Mutations in a minibinder against a Pseudoalteromonas DUF1018 protein

The target is a DUF1018 domain-containing protein from Pseudoalteromonas, possibly a single domain of it. Its site is mostly helical, with adjoining loops, and mixes hydrophobic, polar and charged side chains. All structures and outcomes here come from prediction rather than measurement, and real binding may differ.

Target sequence: MQINRNAYYGLIHKGAASLLGLNQMLPDDADAVYRHWLKQRTSKTSCKDLTDAQLKALKNLLEAKGALPKPVAKAQQQTRQNNNPTNKQYKKLTAVVKSKGWSGLGAPELAGFIQRTTQQQCVSVYQLDRRQMSNVITGLEKWKV

Starting binder: QDEDETEEERRRRRRRDAEYDRRFESVLRKQKAELRAARKDPGSSLSRRHLRQLRKNLRVLMEMSGEDADEFLSQ

Predicted complex (target, then binder):
């Protein structure tokens, strides 16, 4: 079975940083503590010198210590992020609102349009999902042709 | 152990490992001193969150050093 060694290098360093508090140290100190820990665990000062079995064992150790995130959480985060409007959409809406002569994303005229467009499911820009934002932008662009 | 290591590579590795050990000990001393200073001045600038994190980090580092973390941290 083939593993992705570069992915393991990153995970092990990330888990060790959590376990040892490396982010609260100056960079040279953090590196020395990390290398000292790795040497104590494996007799090597670089993950590149470890066998696949040693890499897996370190990952398992760090998971057991609660220093690494579980894979299930990543799938849940991806689903949520797909629904949010993009920064491009916010910028586009701002430009369209300004072209109408309105004060910005907080304009009462925009809030009213959003309520009508979303059948009163949303009352402000910040409640829109990606599809709703696209509908609001398109609707405003068509308005006043 | 790397069996294909030359004598010069082995010497260089030993120097590098010794430097890592010295810096680890320096970090441990600095964190102990930080906790001791916070104990002497209860109105210090350290937050409760910072103190909890410092104590957690010290426990791990002292255990790596083979020292008795429980006695040091119990004060």
């Amino acid at each position: 079975m083939q593993i992705n060694r570069n992915a393991y290098y990153g995970l092990i360093h990330k888990g060790a940083a959590s376990l040892l508090g490396l982010n609260q140290m100056l960079p040279d100190d953090a590196d020395a503590v990390y290398r000292h820990w790795l040497k104590q665990r494996t007799s090597k000062t670089s993950c590149k010198d470890l066998t696949d079995a040693q890499l897996k064992a370190l990952k398992n150790l760090l998971e057991a210590k609660g220093a690494l995130p579980k894979p299930v959480a990543k799938a849940q985060q991806q689903t949520r992020q797909n629904n949010n409007p993009t920064n491009k959409q916010y910028k586009k809406l701002t430009a369209v609102v300004k072209s109408k002569g309105w004060s910005g994303l907080g304009a009462p005229e925009l809030a009213g349009f959003i309520q009508r467009t979303t059948q009163q499911q949303c009352v402000s820009v910040y409640q829109l999902d990606r599809r709703q934002m696209s509908n609001v932008i398109t609707g405003l662009e068509k308005w006043k042709v | 152990q790397d069996e294909d290591e030359t004598e010069e590579e082995r010497r260089r590795r030993r120097r590098r490992d010794a430097e890592y050990d010295r810096r680890f000990e320096s970090v441990l001393r600095k964190q102990k001193a930080e906790l001791r200073a916070a104990r002497k001045d209860p109105g210090s600038s350290l937050s409760r969150r910072h103190l909890r994190q410092l104590r957690k980090n010290l426990r791990v580092l002292m255990e790596m050093s083979g020292e008795d973390a429980d006695e040091f941290l119990s004060q």

The 75-residue binder presents two helices. The first lies along target residues Met25 to Thr45, and the second meets target Leu20, Gln24, Trp37 and Gln40. Mutations refer to the binder, and each design is compared with the baseline, the best design so far.

Design 1. The Q1M, R16Y variant has lower predicted affinity than the baseline. Terminal Gln1 only grazes target Lys44, and Met1 has no stable contact, nor does either residue at position 16 in the first helix. The binder shifts, gaining some packing but losing the hydrogen bond from its Asn57 to target Gln24 and its packing on target Met25 and Ala32.

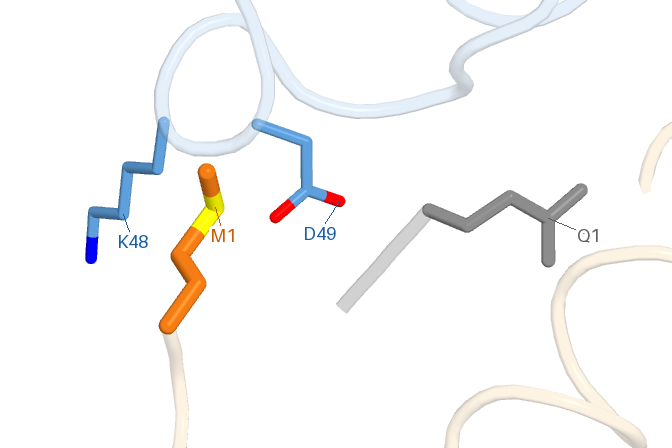
Q1M near target Lys48 and Asp49, with the old binder overlaid on the new pose (old side chain gray, new orange, target residues blue). In every panel, a dashed line is a polar contact in that particular model; the text follows the consensus of the predictions, so the two can differ.

Design 2. In the prediction, D2N with M64R seems to hurt binding severely. No reliable pose emerges. Asn2 lacks the charge that pairs Asp2 with target Lys44. In the second helix, Met64 rests against target Leu20 and Trp37, a hydrophobic surface that probably suits arginine poorly.

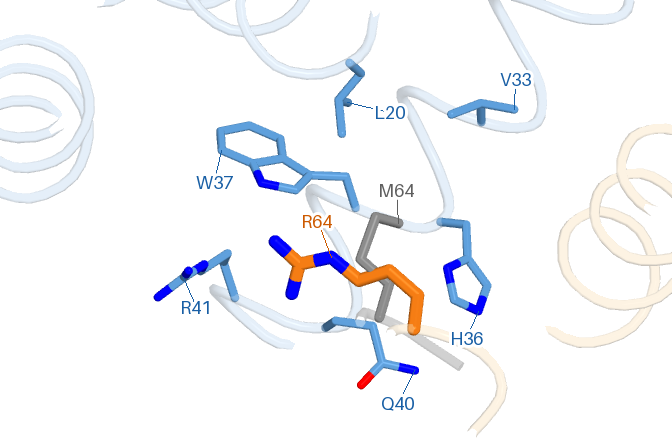
M64R among target Leu20, Trp37 and Gln40.

Design 3. One would expect the D2Q, V27I variant to bind more weakly. Gln2 loses the salt bridge to target Lys44. In the first helix, Ile27 keeps valine's contacts with target Asp29 and Val33 but not Met25, and binder Tyr20 leaves target Ala32. The extra bulk may disturb a close fit.

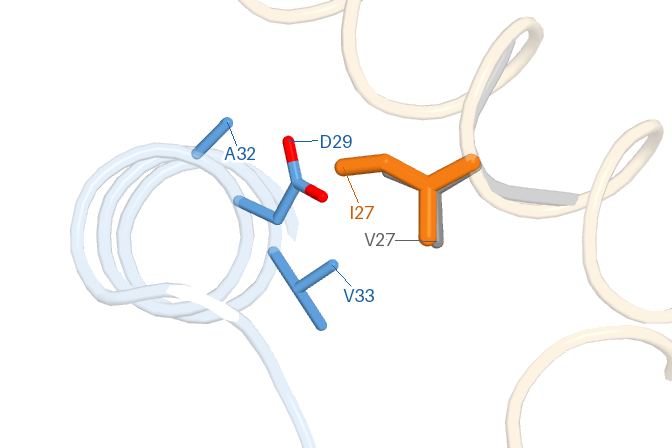
V27I beside target Asp29, Ala32 and Val33.

Design 4. Introducing K30F and D41N gives tighter predicted binding. Lys30, in the first helix, gives up a salt bridge to target Asp29, and Phe30 finds no steady partner. Loop position 41 has none before or after. The pose shifts, but the contacts do not explain the gain. Both mutations enter the baseline.

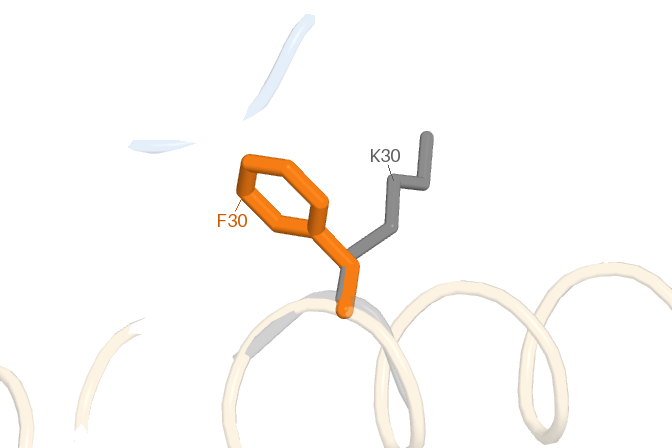
K30F, with no target residue near enough to draw.

Design 5. Modeling suggests that the binder loses affinity with Q31V and S65A. Val31 drops glutamine's light contact with target Met25, while position 65 stays free of stable contacts. As the pose shifts, binder Gln53 and Asn57 release target Gln24. Asn57 instead hydrogen-bonds to the backbone of target Ser18 and Leu19, apparently without making up the loss.

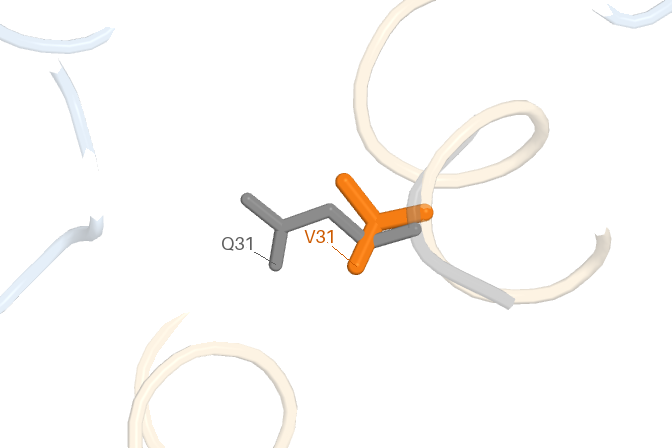
Q31V, with no target residue in drawing range.

Design 6. Predicted affinity is far lower for V27F with L61R. The complex cannot be placed confidently. Phenylalanine may be too large for the space Val27 fills against target Met25, Asp29 and Val33. Arginine also puts a charge where Leu61, in the second helix, skims hydrophobic target Leu20, Met25 and Val33.

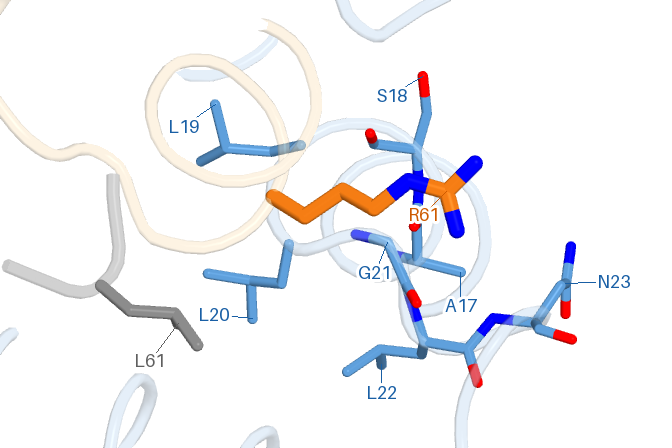
L61R overlaid on the earlier pose, near target Leu19, Leu20 and Gly21.

Design 7. N57D with E67K appears, computationally, to hurt binding greatly. No dependable pose results. Asn57 hydrogen-bonds to target Gln24, and aspartate, although similar in shape, adds a charge and lacks the amide donor. Loop residue Glu67 has no steady target contact, but its charge reversal could also contribute.

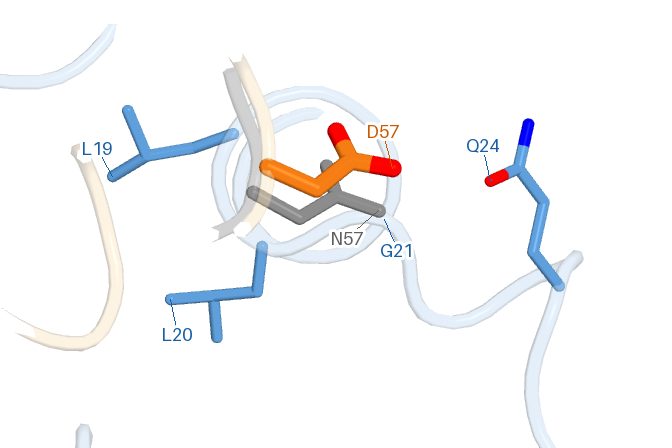
N57D overlaid on the earlier pose, near target Leu20 and Gln24.

Design 8. The Q53N, M64T variant is expected to bind about as tightly as the baseline. The pose shifts, and the shorter Asn53 only brushes target Gln24. Thr64 keeps the packing on target Trp37 and packs on Gln40 in place of methionine's backbone hydrogen bond, which may preserve this end of the interface. The baseline stands.

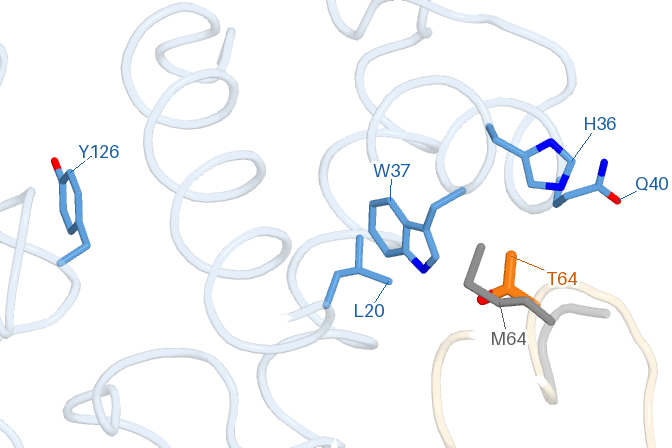
M64T beside target Leu20, Trp37 and Gln40.

Design 9. With D17Q and H50S, predicted binding holds steady. In the first helix, Gln17 packs on target Lys39 as aspartate does and also reaches Thr45, so a negative charge seems dispensable here. Position 50, in the second helix, has no lasting contact either way. Neither mutation is kept.

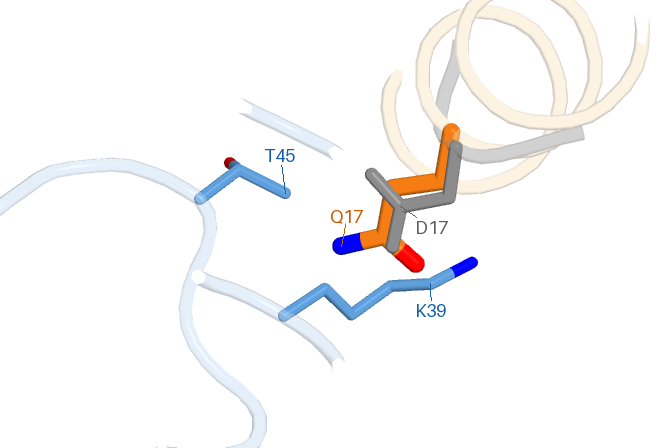
D17Q beside target Lys39 and Thr45.

Design 10. The model suggests a large loss of affinity with H50Q and E67H. Neither position engages the target steadily before or after, so the contacts explain neither the loss nor the accompanying shift in pose. Glu67 is also replaced in design 7, hinting at an indirect role.

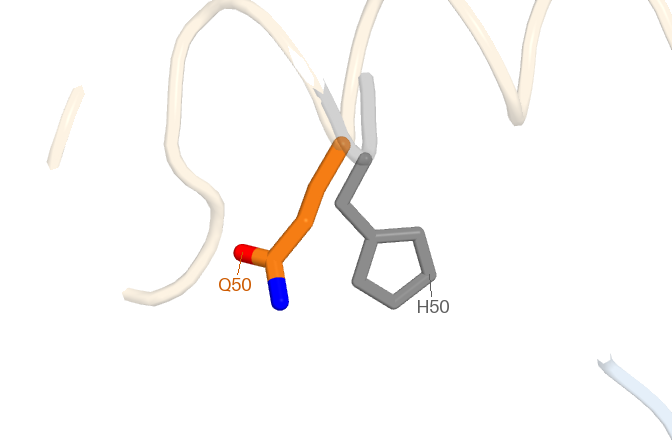
H50Q, with no target residue close enough to show.

Design 11. The D2F, D17E variant has higher predicted affinity. Asp2 has no stable contact in this baseline, whereas Phe2 packs on target Lys44, whose long aliphatic stem can accommodate a ring. Glu17 retains the packing on target Lys39 and offers a negative charge on a longer arm. Either may contribute, and both are carried forward.

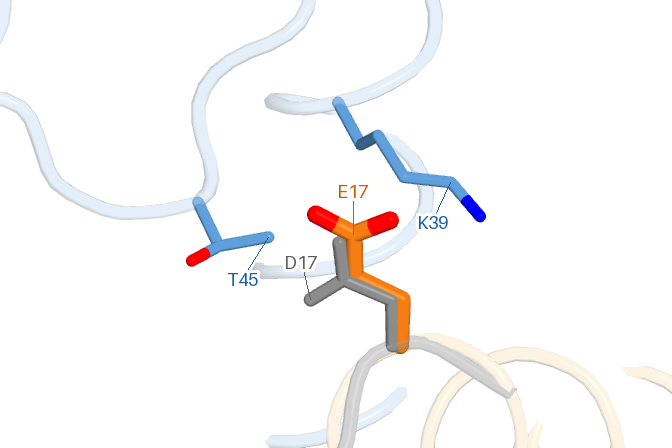
D17E beside target Lys39 and Thr45.

Design 12. S45G with H50F seems neutral for predicted binding. Position 45, in the second helix, has no steady partner as serine or glycine. Phe50 gains packing on target Gln127, outside the main site, without evident benefit. The baseline is unchanged.

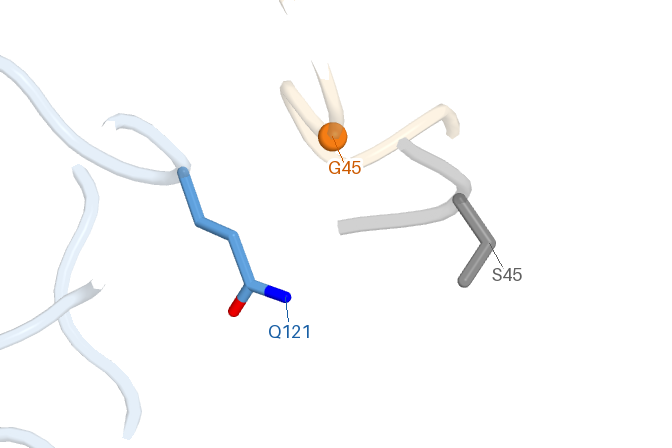
S45G near target Gln121.

Design 13. Weaker binding is expected from Y20H with F24Y. Both lie on the contact face of the first helix. The smaller His20 keeps target Ala32 and Arg35 but loses Thr45. Tyr24 still packs on target Val33 and His36, although its hydroxyl may be unwelcome on a partly nonpolar surface.

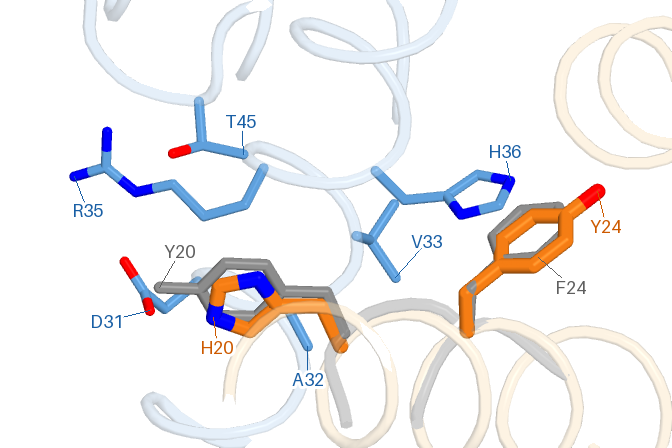
Y20H and F24Y among target Ala32, Val33, Arg35, His36 and Thr45.

Design 14. Introducing Q31S and L61V makes predicted binding much looser. No credible pose is found. Both mutations shorten lightly contacting side chains: Gln31 near target Met25, and Leu61 near target Leu20, Met25 and Val33. Leu61 may support the packing more than its slight contacts imply.

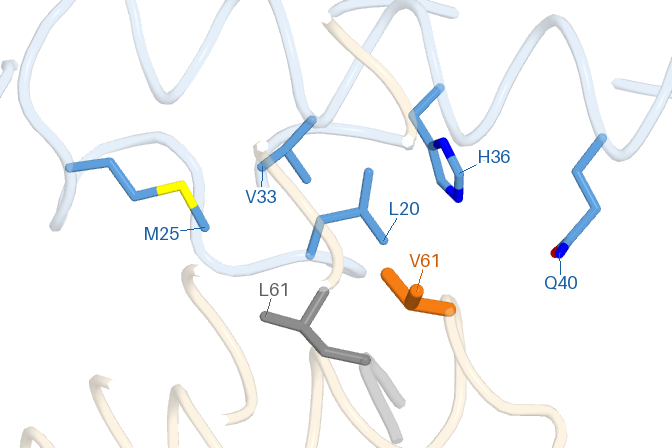
L61V overlaid on the earlier pose, near target Leu20, Met25 and Val33.

Design 15. Modeling suggests that the binder retains its affinity with L28I and A37Q. Both first-helix positions lack stable target contacts before and after. Binder Asp21 stops packing on target His36, and binder Val60 on target Leu19, at little apparent cost. These mutations are not kept.

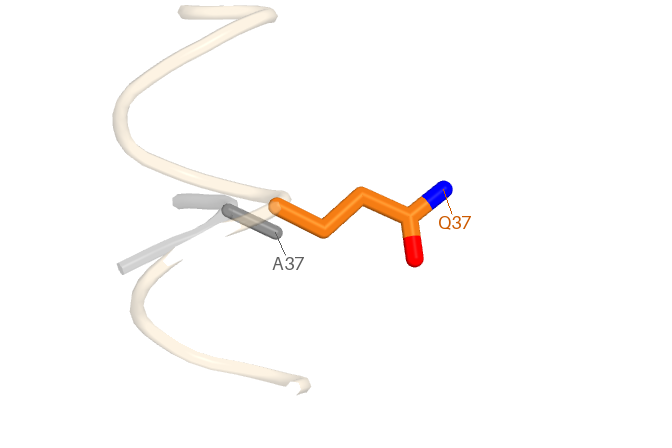
A37Q, with no target residue within drawing distance.

Design 16. Predicted affinity is much lower for F24Y with L61I. The pose shifts, and both positions lose target Val33, leaving Tyr24 on His36 and Ile61 grazing Leu20 and Met25. Since Tyr24 keeps Val33 in design 13, the branching of isoleucine may be involved, suggesting that shape matters as well as hydrophobicity.

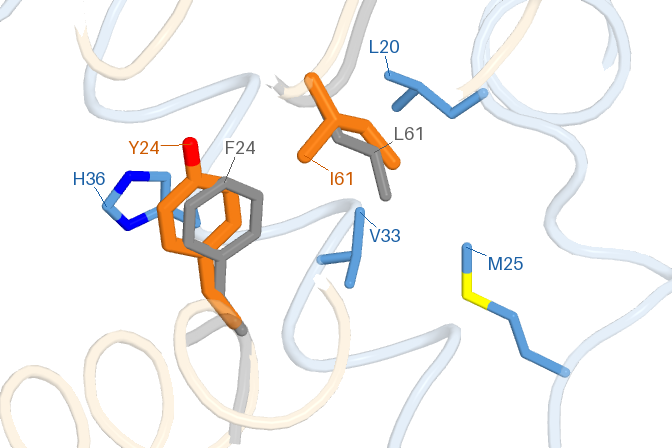
F24Y and L61I near target Leu20, Met25, Val33 and His36.

Design 17. E17K with M64L seems, in the model, to impair binding heavily. The pose becomes uncertain. Lys17 would place a positive charge beside target Lys39, and leucine may fit target Leu20 and Trp37 less well than flexible methionine. The two effects cannot be separated.

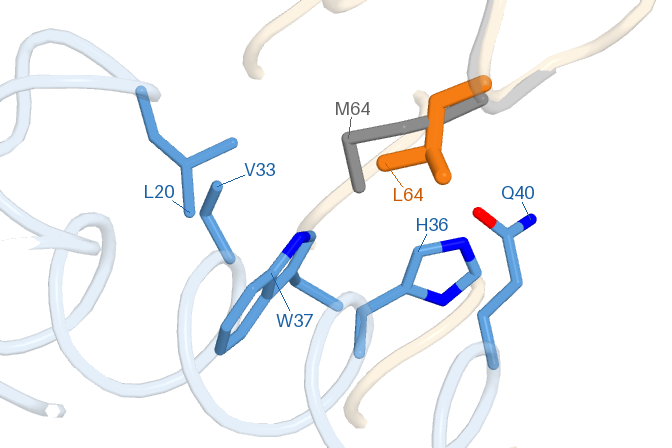
M64L overlaid on the earlier pose, near target Leu20, Trp37 and Gln40.

Design 18. One would expect the L61E, M64H variant to bind far more weakly. No trustworthy pose is obtained. Two hydrophobic side chains facing target Leu20, Met25, Val33 and Trp37 become an acid and a polar ring, which are probably costly to bury there.

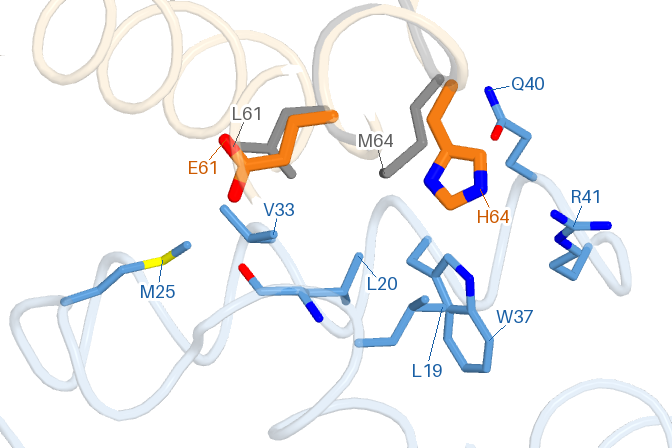
L61E and M64H overlaid on the earlier pose, near target Leu20, Val33 and Trp37.

The best design overall is design 11, carrying D2F, D17E, K30F and D41N. It has a confidently modeled interface and is predicted to bind far better than the starting binder.

Final binder: QFEDETEEERRRRRRREAEYDRRFESVLRFQKAELRAARKNPGSSLSRRHLRQLRKNLRVLMEMSGEDADEFLSQ

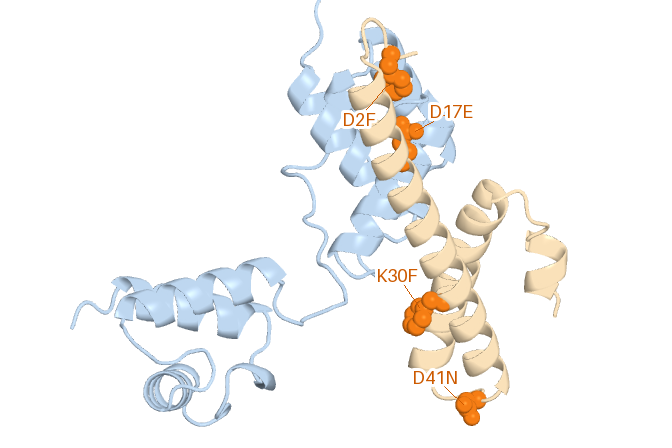
The final complex, with the target pale blue, the binder pale orange and mutated side chains as orange spheres.

The predictions favor a closely fitted hydrophobic center, although paired mutations leave individual effects uncertain. On the binder's first helix, this means Tyr20 on target Ala32, Arg35 and Thr45, Phe24 on target Val33 and His36, and compact Val27 on target Met25, Asp29 and Val33. On the second, it means Leu61 near target Leu20, and Met64 on target Leu20 and Trp37, with threonine tolerated at 64 alongside Q53N.

Around this center, the favored design pairs binder Asp21 with target His36 and Lys39, binder Arg23 with target Asp29, and the binder's Asn57 amide with target Gln24. An acidic or neutral polar residue at 17 suits target Lys39, and an aromatic ring at 2 can rest on target Lys44. The predictions disfavor designs that enlarge Val27, replace Leu61 even conservatively, add a hydroxyl to Phe24, put a charge at 57 or 64, place lysine at 17, or replace Glu67.